Client: What surface does this minibinder cover? The target is an outer membrane protein beta-barrel domain-containing protein from Flavobacteriia.

Target sequence: MKKLVAIAVVALGSIGFAQAQEIDFGVQAGYNIANLQGDDVDDVDARNGINVGITVEYEFGPSFGLQVGAIYSQQGAEGIFLGQQSELKLDYINVPVLAKFYLGGSGFSIDAGPQIGFVVNDEVEIVEGPFSGTTSDIDAEGIDLSVGGGLTYKFREGTTLEGVSFGARYMVGVTNIYEDDSTLDDDITNQVFSFNLGYKF

Starting binder, 74 residues: GPEEEAARRKRRRQRQIEEMFVKLILKAVFKDMAKKLEEGGGHVSDEDLERFMDVMRRARVFAAREAREAAADQ

A model of the two together, with the target as the first chain:
Amino acid sequence: MKKLVAIAVVALGSIGFAQAQEIDFGVQAGYNIANLQGDDVDDVDARNGINVGITVEYEFGPSFGLQVGAIYSQQGAEGIFLGQQSELKLDYINVPVLAKFYLGGSGFSIDAGPQIGFVVNDEVEIVEGPFSGTTSDIDAEGIDLSVGGGLTYKFREGTTLEGVSFGARYMVGVTNIYEDDSTLDDDITNQVFSFNLGYKF
Amino acid sequence: GPEEEAARRKRRRQRQIEEMFVKLILKAVFKDMAKKLEEGGGHVSDEDLERFMDVMRRARVFAAREAREAAADQ
């Protein structure tokens, strides 16, 4: 595992050097407002969570770039069912692959593209009452595919906050989170709105 | 019409999400009760038993509602 991560880091660095173009390594931390795609159902609310990870941004020119990340992301939903306050936990390692459109030196950019997520935790937890702390496993799909975009602002070079960015992102799943029998025909998908802080070295 | 079809899809999706949560919560509650019985040598407190029975009553009501709604949608 460590050798694969090291190879990936070296390969990404080598690509940037070979192109003689700008490649920025960074970190991201953010706040998630996660839910399931659909109308508000009685007793189904958003789960608040965090995301944290690393990013690599490759600038092709002054107007266009590409960002790839590896982001731990806490998703899911909350609700009250059978009188039990519960939390549906769907945590992923997400790999977004986002086109970035830089807006004329303003510091703003529009991000858009696909994302593939790999489940790292999937459970329902009862969070209040006599059964508090009790969990059951979800048989969640191992891979989550989503699409979306957002808006990011990066502080200008030469300022006190050089390298810092913040933004908002909205990602909507296109694959079912729950594998069950044939009686569930409609997809239940992730829906995540996030506020993110980034820092590029 | 199209609005009526959209409402049917919305209700179906709502039922699917509810059913998923109910199923998973029942699994958690049964797991907890089994653990308490094992730790207590076949005995649980009256409070734990009553709260378990309340969940079972709520599950029965939910199941009866689902059966009626499924029949009405036929």
């Amino acid at each position: 595992m460590k050798k694969l991560v090291a190879i990936a880091v070296v390969a990404l660095g080598s690509i940037g050097f070979a192109q003689a173009q700008e490649i920025d390594f960074g970190v991201q931390a953010g706040y998630n407002i996660a839910n399931l795609q659909g109308d508000d159902v009685d007793d189904v609310d958003a789960r608040n969570g965090i995301n944290v990870g690393i990013t690599v941004e490759y600038e092709f020119g002054p107007s266009f770039g590409l960002q790839v990340g590896a982001i731990y992301s806490q998703q899911g939903a909350e609700g009250i069912f059978l009188g039990q306050q519960s939390e549906l936990k769907l945590d992923y390692i997400n790999v977004p692959v986002l086109a970035k459109f830089y807006l004329g030196g303003s510091g703003f950019s529009i991000d858009a593209g696909p994302q593939i997520g790999f489940v790292v935790n999937d459970e329902v937890e009862i969070v209040e009452g006599p059964f508090s702390g009790t969990t059951s496993d979800i048989d969640a799909e191992g891979i989550d595919l989503s699409v979306g975009g957002g808006l990011t602002y990066k502080f200008r070079e030469g300022t006190t906050l050089e390298g810092v960015s913040f933004g908002a992102r909205y990602m909507v799943g296109v694959t079912n989170i729950y594998e069950d029998d044939s009686t569930l025909d409609d997809d239940i998908t992730n829906q995540v709105f996030s506020f993110n802080l980034g820092y590029k070295f | 019409g199209p609005e009526e079809e959209a409402a049917r899809r919305k209700r179906r999706r709502q039922r699917q999400i509810e059913e998923m949560f109910v199923k998973l919560i029942l699994k958690a509650v049964f797991k907890d009760m089994a653990k308490k019985l094992e730790e207590g040598g076949g005995h649980v407190s009256d409070e734990d038993l009553e709260r378990f029975m309340d969940v079972m009553r709520r599950a029965r009501v939910f199941a009866a509602r689902e059966a009626r709604e499924a029949a009405a949608d036929q």

Consultant: It covers several strands and their adjoining loops. The binder's first helix lies across a hydrophobic patch that includes target F81, L88 and V124, bordered by acidic loops, and its second helix meets target L82 and F131. Every structure and binding effect here is computed by a predictive model, and none is measured.

Client: Compare each mutant with the incumbent, the best design so far. Give me a call on Q16→K: keep, cut, or indifferent?

Consultant: Keep; predicted binding improves, and this becomes the incumbent. On the first helix, glutamine rests against target L184 and I188. Lysine retains both and reaches target D186, hydrogen bonding to its backbone. A positive side chain plausibly suits this acidic loop.

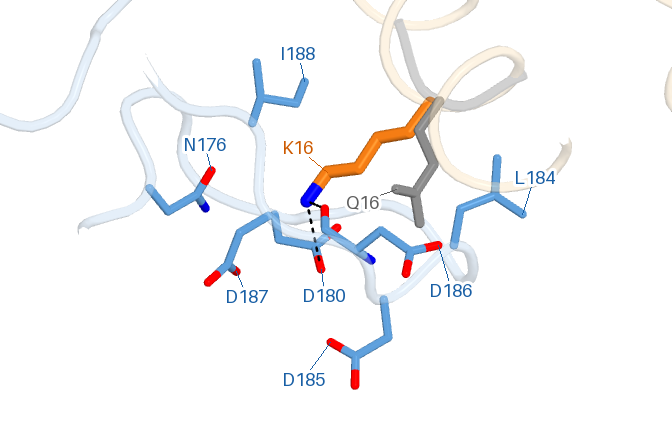
Q16→K near target L184, D186 and I188, with the old side chain gray, the new one orange and target residues blue. The close-ups each come from a single predicted structure, whose polar contacts are dashed; the text follows the consensus of the predictions, so the two can differ.

Client: Characterise the effect of A28→L on binding.

Consultant: Neutral: modelled binding is about the same, so alanine stays. From the first helix it touches target T134 and T135, and leucine adds V124, E125, I126 and S136. However, binder L24 loses its backbone hydrogen bond to target S136, so gains and losses may cancel.

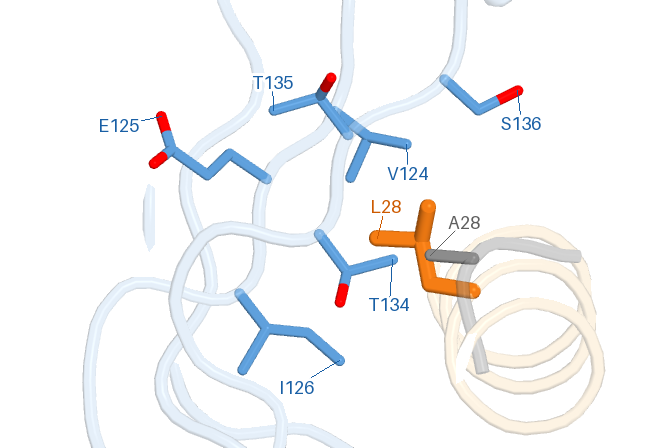
A28→L beside target V124, I126, T134 and T135.

Client: Could R12→I with M20→E weaken the interaction?

Consultant: Yes, it is predicted to weaken greatly, and neither edit is kept. On the incumbent's first helix, R12 forms a salt bridge with target D186, while M20 nestles against target L88, Y178 and I188. The mutant cannot be placed reliably. Losing the bridge or putting a charge among hydrophobic residues could each be responsible.

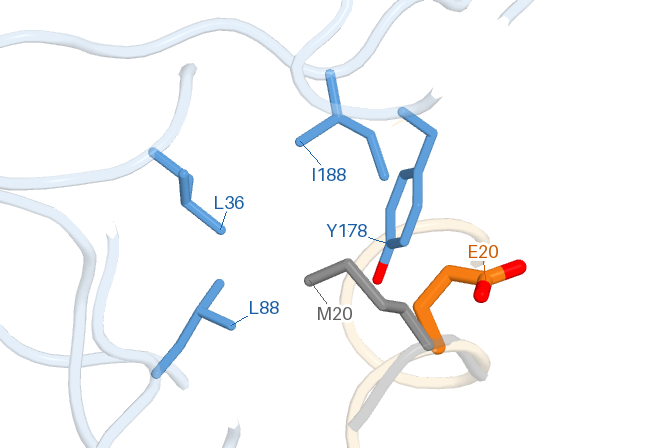
M20→E among target L36, L88, Y178 and I188.

Client: With F21→D, is binding tightened or loosened?

Consultant: Loosened severely, by the look of the prediction, so phenylalanine stays. Its ring, on the first helix, contacts target E78, F81 and L88. With aspartate, no dependable bound arrangement emerges. The likely cost is replacing a broad nonpolar surface with a small, charged group that prefers water.

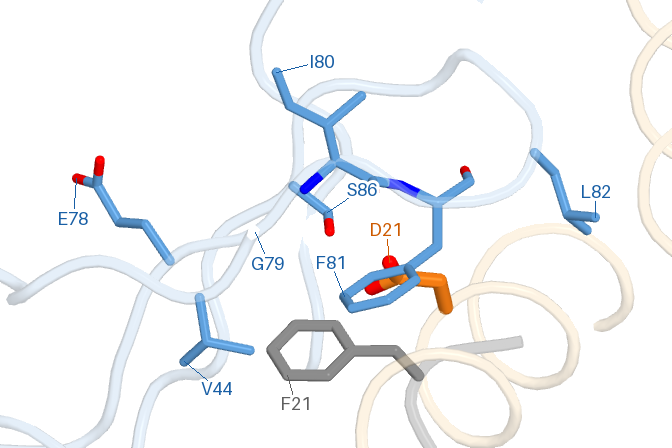
F21→D laid onto the incumbent's pose, near target E78, F81 and S86.

Client: Is the R58→Q mutant worth pursuing?

Consultant: Not for binding; the prediction is essentially unchanged, and the incumbent stands. Arginine on the second helix leans against target L82 and G83. Glutamine still touches L82 and hydrogen bonds to both backbones. Such bonds may gain little because they replace bonds to water.

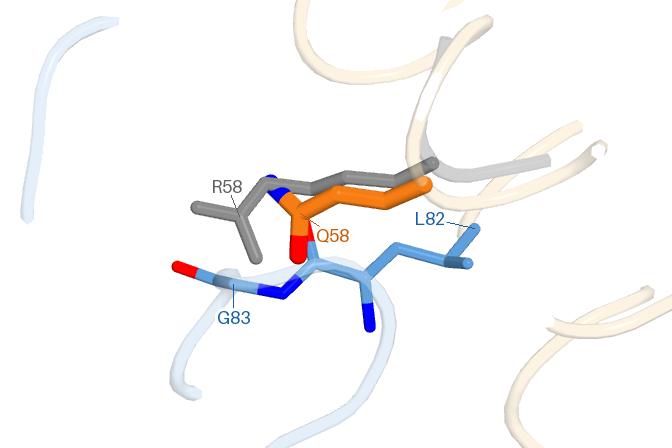
R58→Q beside target L82 and G83.

Client: Could V55→R boost affinity for the target?

Consultant: No, expected binding drops sharply, so valine stays. It sits on the second helix against target L82 and F131, and the arginine mutant has no trustworthy placement. A long, charged side chain probably fits poorly against those nonpolar groups.

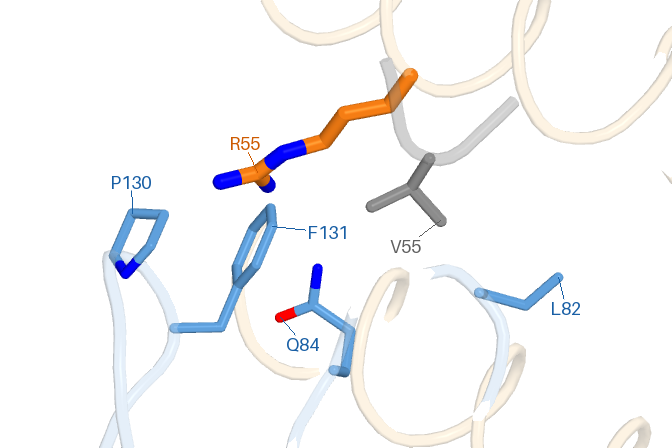
V55→R laid onto the incumbent's pose, near target L82, Q84, P130 and F131.

Client: What's your call on A28→I with F52→I?

Consultant: Cut; predicted binding worsens. Binder I28 adds target V124, I126 and S136 to alanine's contacts, while position 52, on the second helix, only grazes target F131 either way. Binder L24 again loses its backbone hydrogen bond, but that also happens in the neutral A28→L mutant. The contacts don't settle which edit hurts.

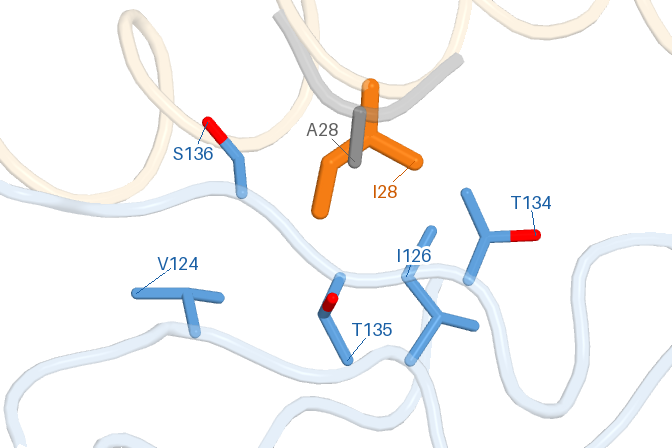
A28→I beside target V124, I126, T134 and S136.

Client: How would you characterise R58→E?

Consultant: Neutral: computed binding hardly moves, and arginine remains. Glutamate holds the contact with target L82 and gives up G83. Since positive, neutral and negative side chains fare alike here, charge seems unimportant.

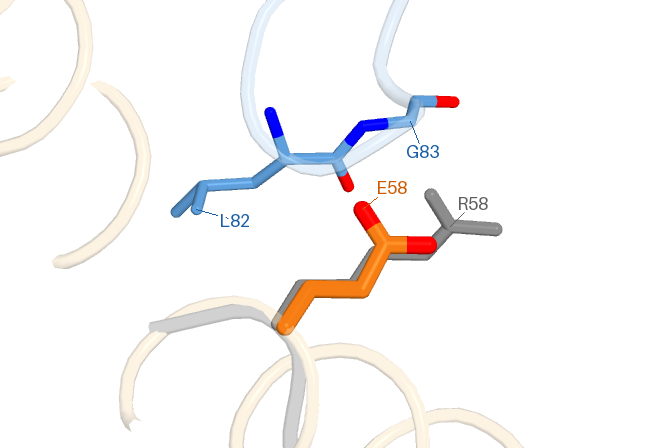
R58→E next to target L82 and G83.

Client: Could M20→F with D32→L weaken the interaction?

Consultant: Yes, the model suggests it does, so both are dropped. Phenylalanine keeps methionine's partners and adds target I138 and I177. Further along the first helix, leucine touches target F131 as aspartate does. Meanwhile, binder I25 loses target F81 and binder A28 loses target T134. The ring may shift the helix, though neither edit is tested alone.

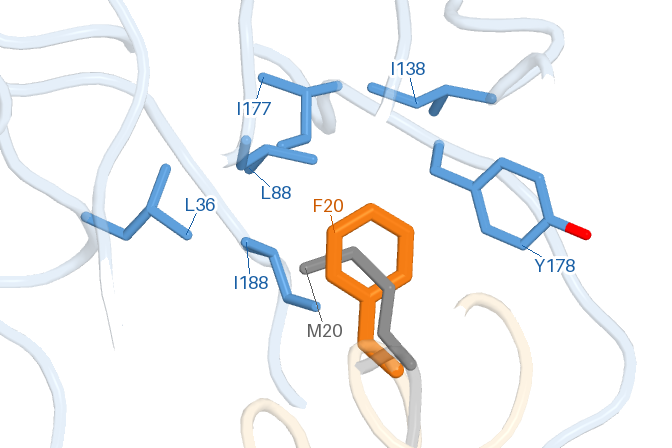
M20→F among target L88, I138, I177, Y178 and I188.

Client: Does L24→A tighten or loosen binding?

Consultant: It tightens it, going by the prediction, and joins Q16→K in the incumbent. Leucine on the first helix contacts target V124 and I138. Alanine gives up I138 but preserves the V124 contact and the backbone hydrogen bond to target S136. Binder F21 now reaches target S86, and binder K16 bonds to the backbone of target Y178. A smaller side chain may let the helix settle better against the strands.

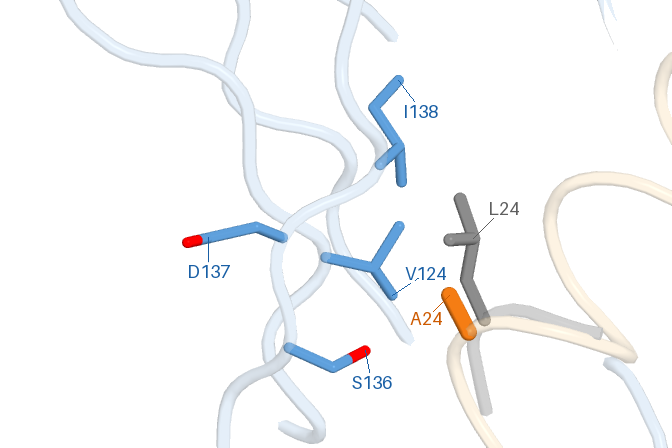
L24→A facing target V124, S136, D137 and I138.

Client: Is E50→A worth pursuing?

Consultant: Not for binding, which is predicted to stay level, so it isn't carried forward. Neither side chain at this second-helix position has a lasting target contact. Elsewhere, binder K16 gains a salt bridge to target E179, while binder E18 approaches the like-charged target D43.

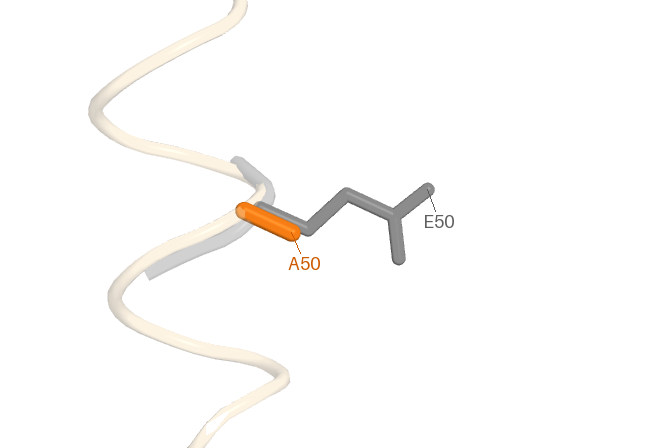
E50→A, with no target residue close enough to be drawn.

Client: Could L26→N boost affinity?

Consultant: No, expected binding stays similar, and leucine remains. It lies against target L82 from the first helix, whereas asparagine only brushes that residue. This particular hydrophobic contact appears to contribute little.

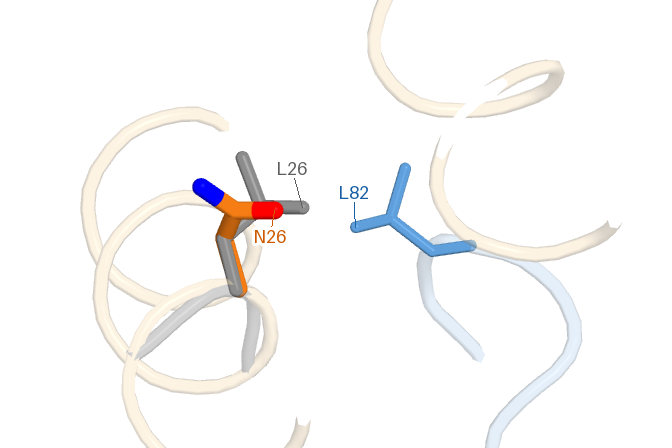
L26→N near target L82.

Client: Keep, cut, or indifferent on M20→I with V22→Y?

Consultant: Cut; modelled binding worsens. In this incumbent, M20 contacts target I138 and Y178, as does isoleucine. Nearby on the first helix, tyrosine adds target F81 to valine's contact with target L82. However, binder K23 loses its salt bridge to target D180, and binder E19 its hydrogen bond to target S182. Either new shape might disturb those polar contacts.

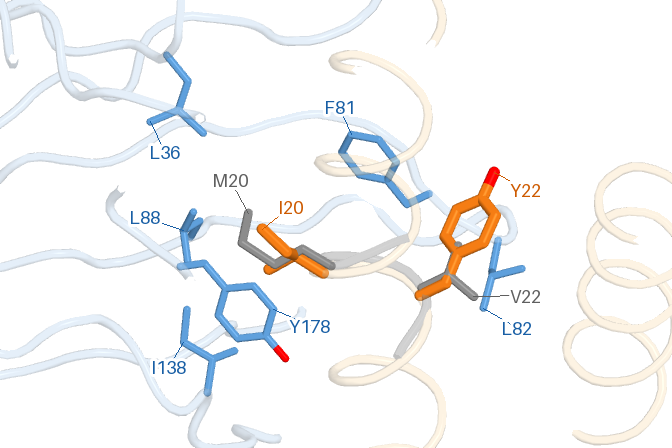
M20→I and V22→Y with target F81, L82, I138 and Y178.

Client: Characterise the effect of R51→N with E66→M.

Consultant: Favourable: predicted binding improves, and both second-helix edits enter the incumbent. Asparagine touches target P130 and F131 just as arginine does, and position 66 has no persistent target contact either way. Binder I25 gains target I126, while binder R12 loses its salt bridge to target D186. These contacts don't clearly explain the gain, and neither edit can take sole credit.

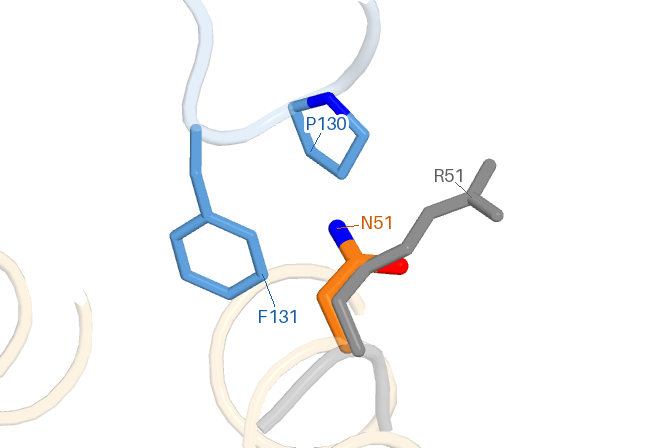
R51→N beside target P130 and F131.

Client: Could L26→E weaken the interaction?

Consultant: Unlikely; it is predicted to stay similar, and the incumbent holds. Glutamate retains only a trace of leucine's contact with target L82, and binder R12 regains its bridge to target D186. As with asparagine, the position seems to tolerate a polar side chain.

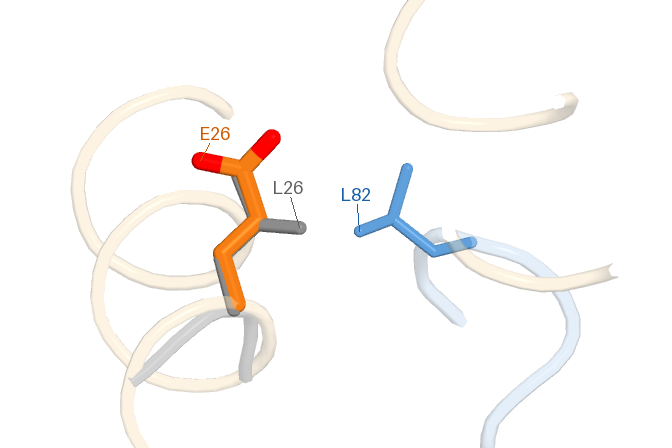
L26→E near target L82.

Client: With R13→G and F21→Q, is binding tightened or loosened?

Consultant: Greatly loosened in the model, so neither is kept. On the first helix, R13 hydrogen bonds to target Q37 and contacts D186 and D187; glycine offers just a backbone bond to D186. Binder F21 spans target F81, S86, L88 and V124, of which glutamine retains only F81. Losing the ring is a plausible cause, given F21→D, but glycine also removes contacts and can destabilise a helix.

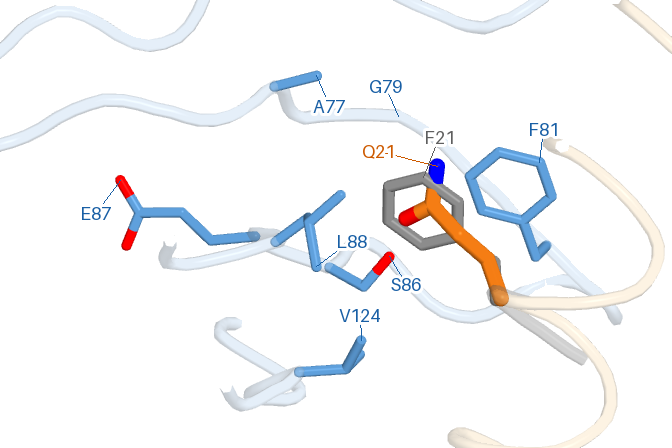
F21→Q among target F81, S86, L88 and V124.

Client: Is the mutant with Q14→R and E18→K worth pursuing?

Consultant: Not for binding; it is computed to be much the same, so the incumbent stays. On the first helix, arginine trades glutamine's hydrogen bond to the backbone of target D42 for contact with target V41. Lysine keeps target F81, adds V41 and removes glutamate's like-charge pairing with target D43. That relief may be offset by binder F21 losing target S86 and V124.

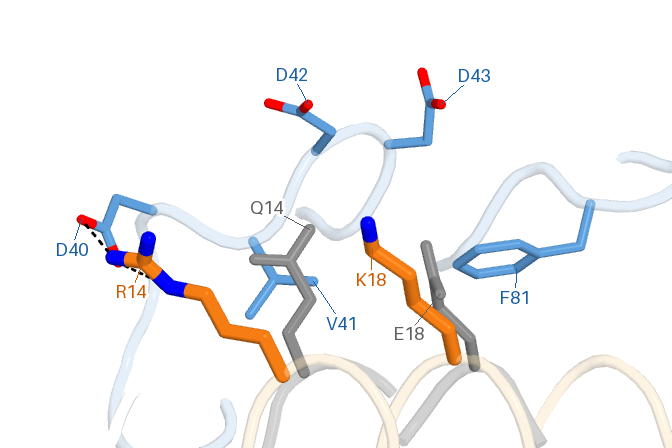
Q14→R and E18→K near target V41, D42, D43 and F81.

Client: Could I25→H boost affinity?

Consultant: No, predicted binding falls steeply, and isoleucine stays. From the first helix it fits among target F81, L82, Q84, S86 and I126. Histidine hydrogen bonds to Q84 and S86 but loses F81, and binder V55 and A59 both lose target L82. The new polar bonds apparently cannot replace that hydrophobic fit.

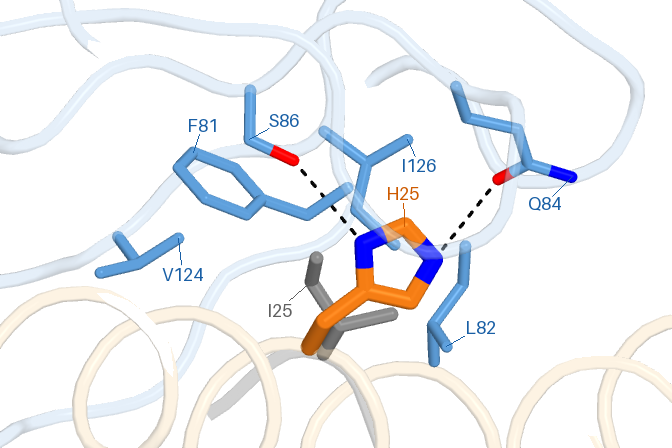
I25→H among target F81, L82, Q84, S86 and I126.

Client: Which design ranks best overall?

Consultant: The one carrying Q16→K, L24→A, R51→N and E66→M. It is predicted to bind far better than the start, with a confidently modelled interface.

Its sequence: GPEEEAARRKRRRQRKIEEMFVKAILKAVFKDMAKKLEEGGGHVSDEDLENFMDVMRRARVFAARMAREAAADQ

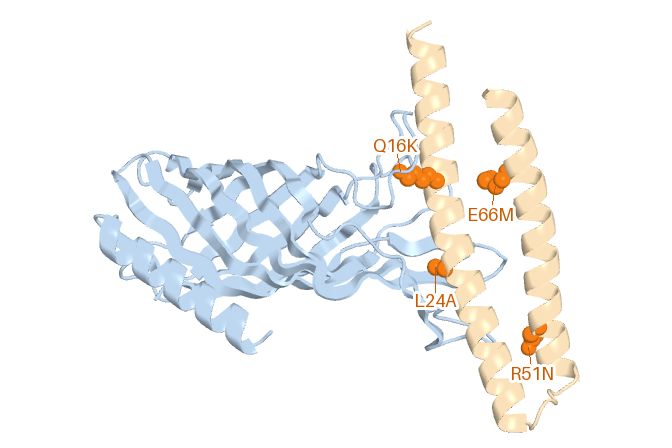
The whole final complex, with the target pale blue, the binder pale orange and the side chains from Q16→K, L24→A, R51→N and E66→M as orange spheres.

Client: So what does this target want from a binder?

Consultant: The predictions favour a hydrophobic centre on the binder: an aromatic F21 against target F81 and L88, a branched I25 beside target F81 and L82, and a compact V55 against target L82 and F131. They also favour a small alanine at binder position 24 and a lysine at 16 facing the acidic loop. Flexible methionine is the safest choice at 20, although its replacements all come with a second edit. Likewise, binder N51 and M66 are supported only as a pair.

Binder positions 26, 50 and 58 look tolerant of the substitutions tried, and extra bulk at 28 brings no predicted benefit. Above all, the predictions argue against charged or polar side chains at 21, 25 and 55, even when they offer new hydrogen bonds.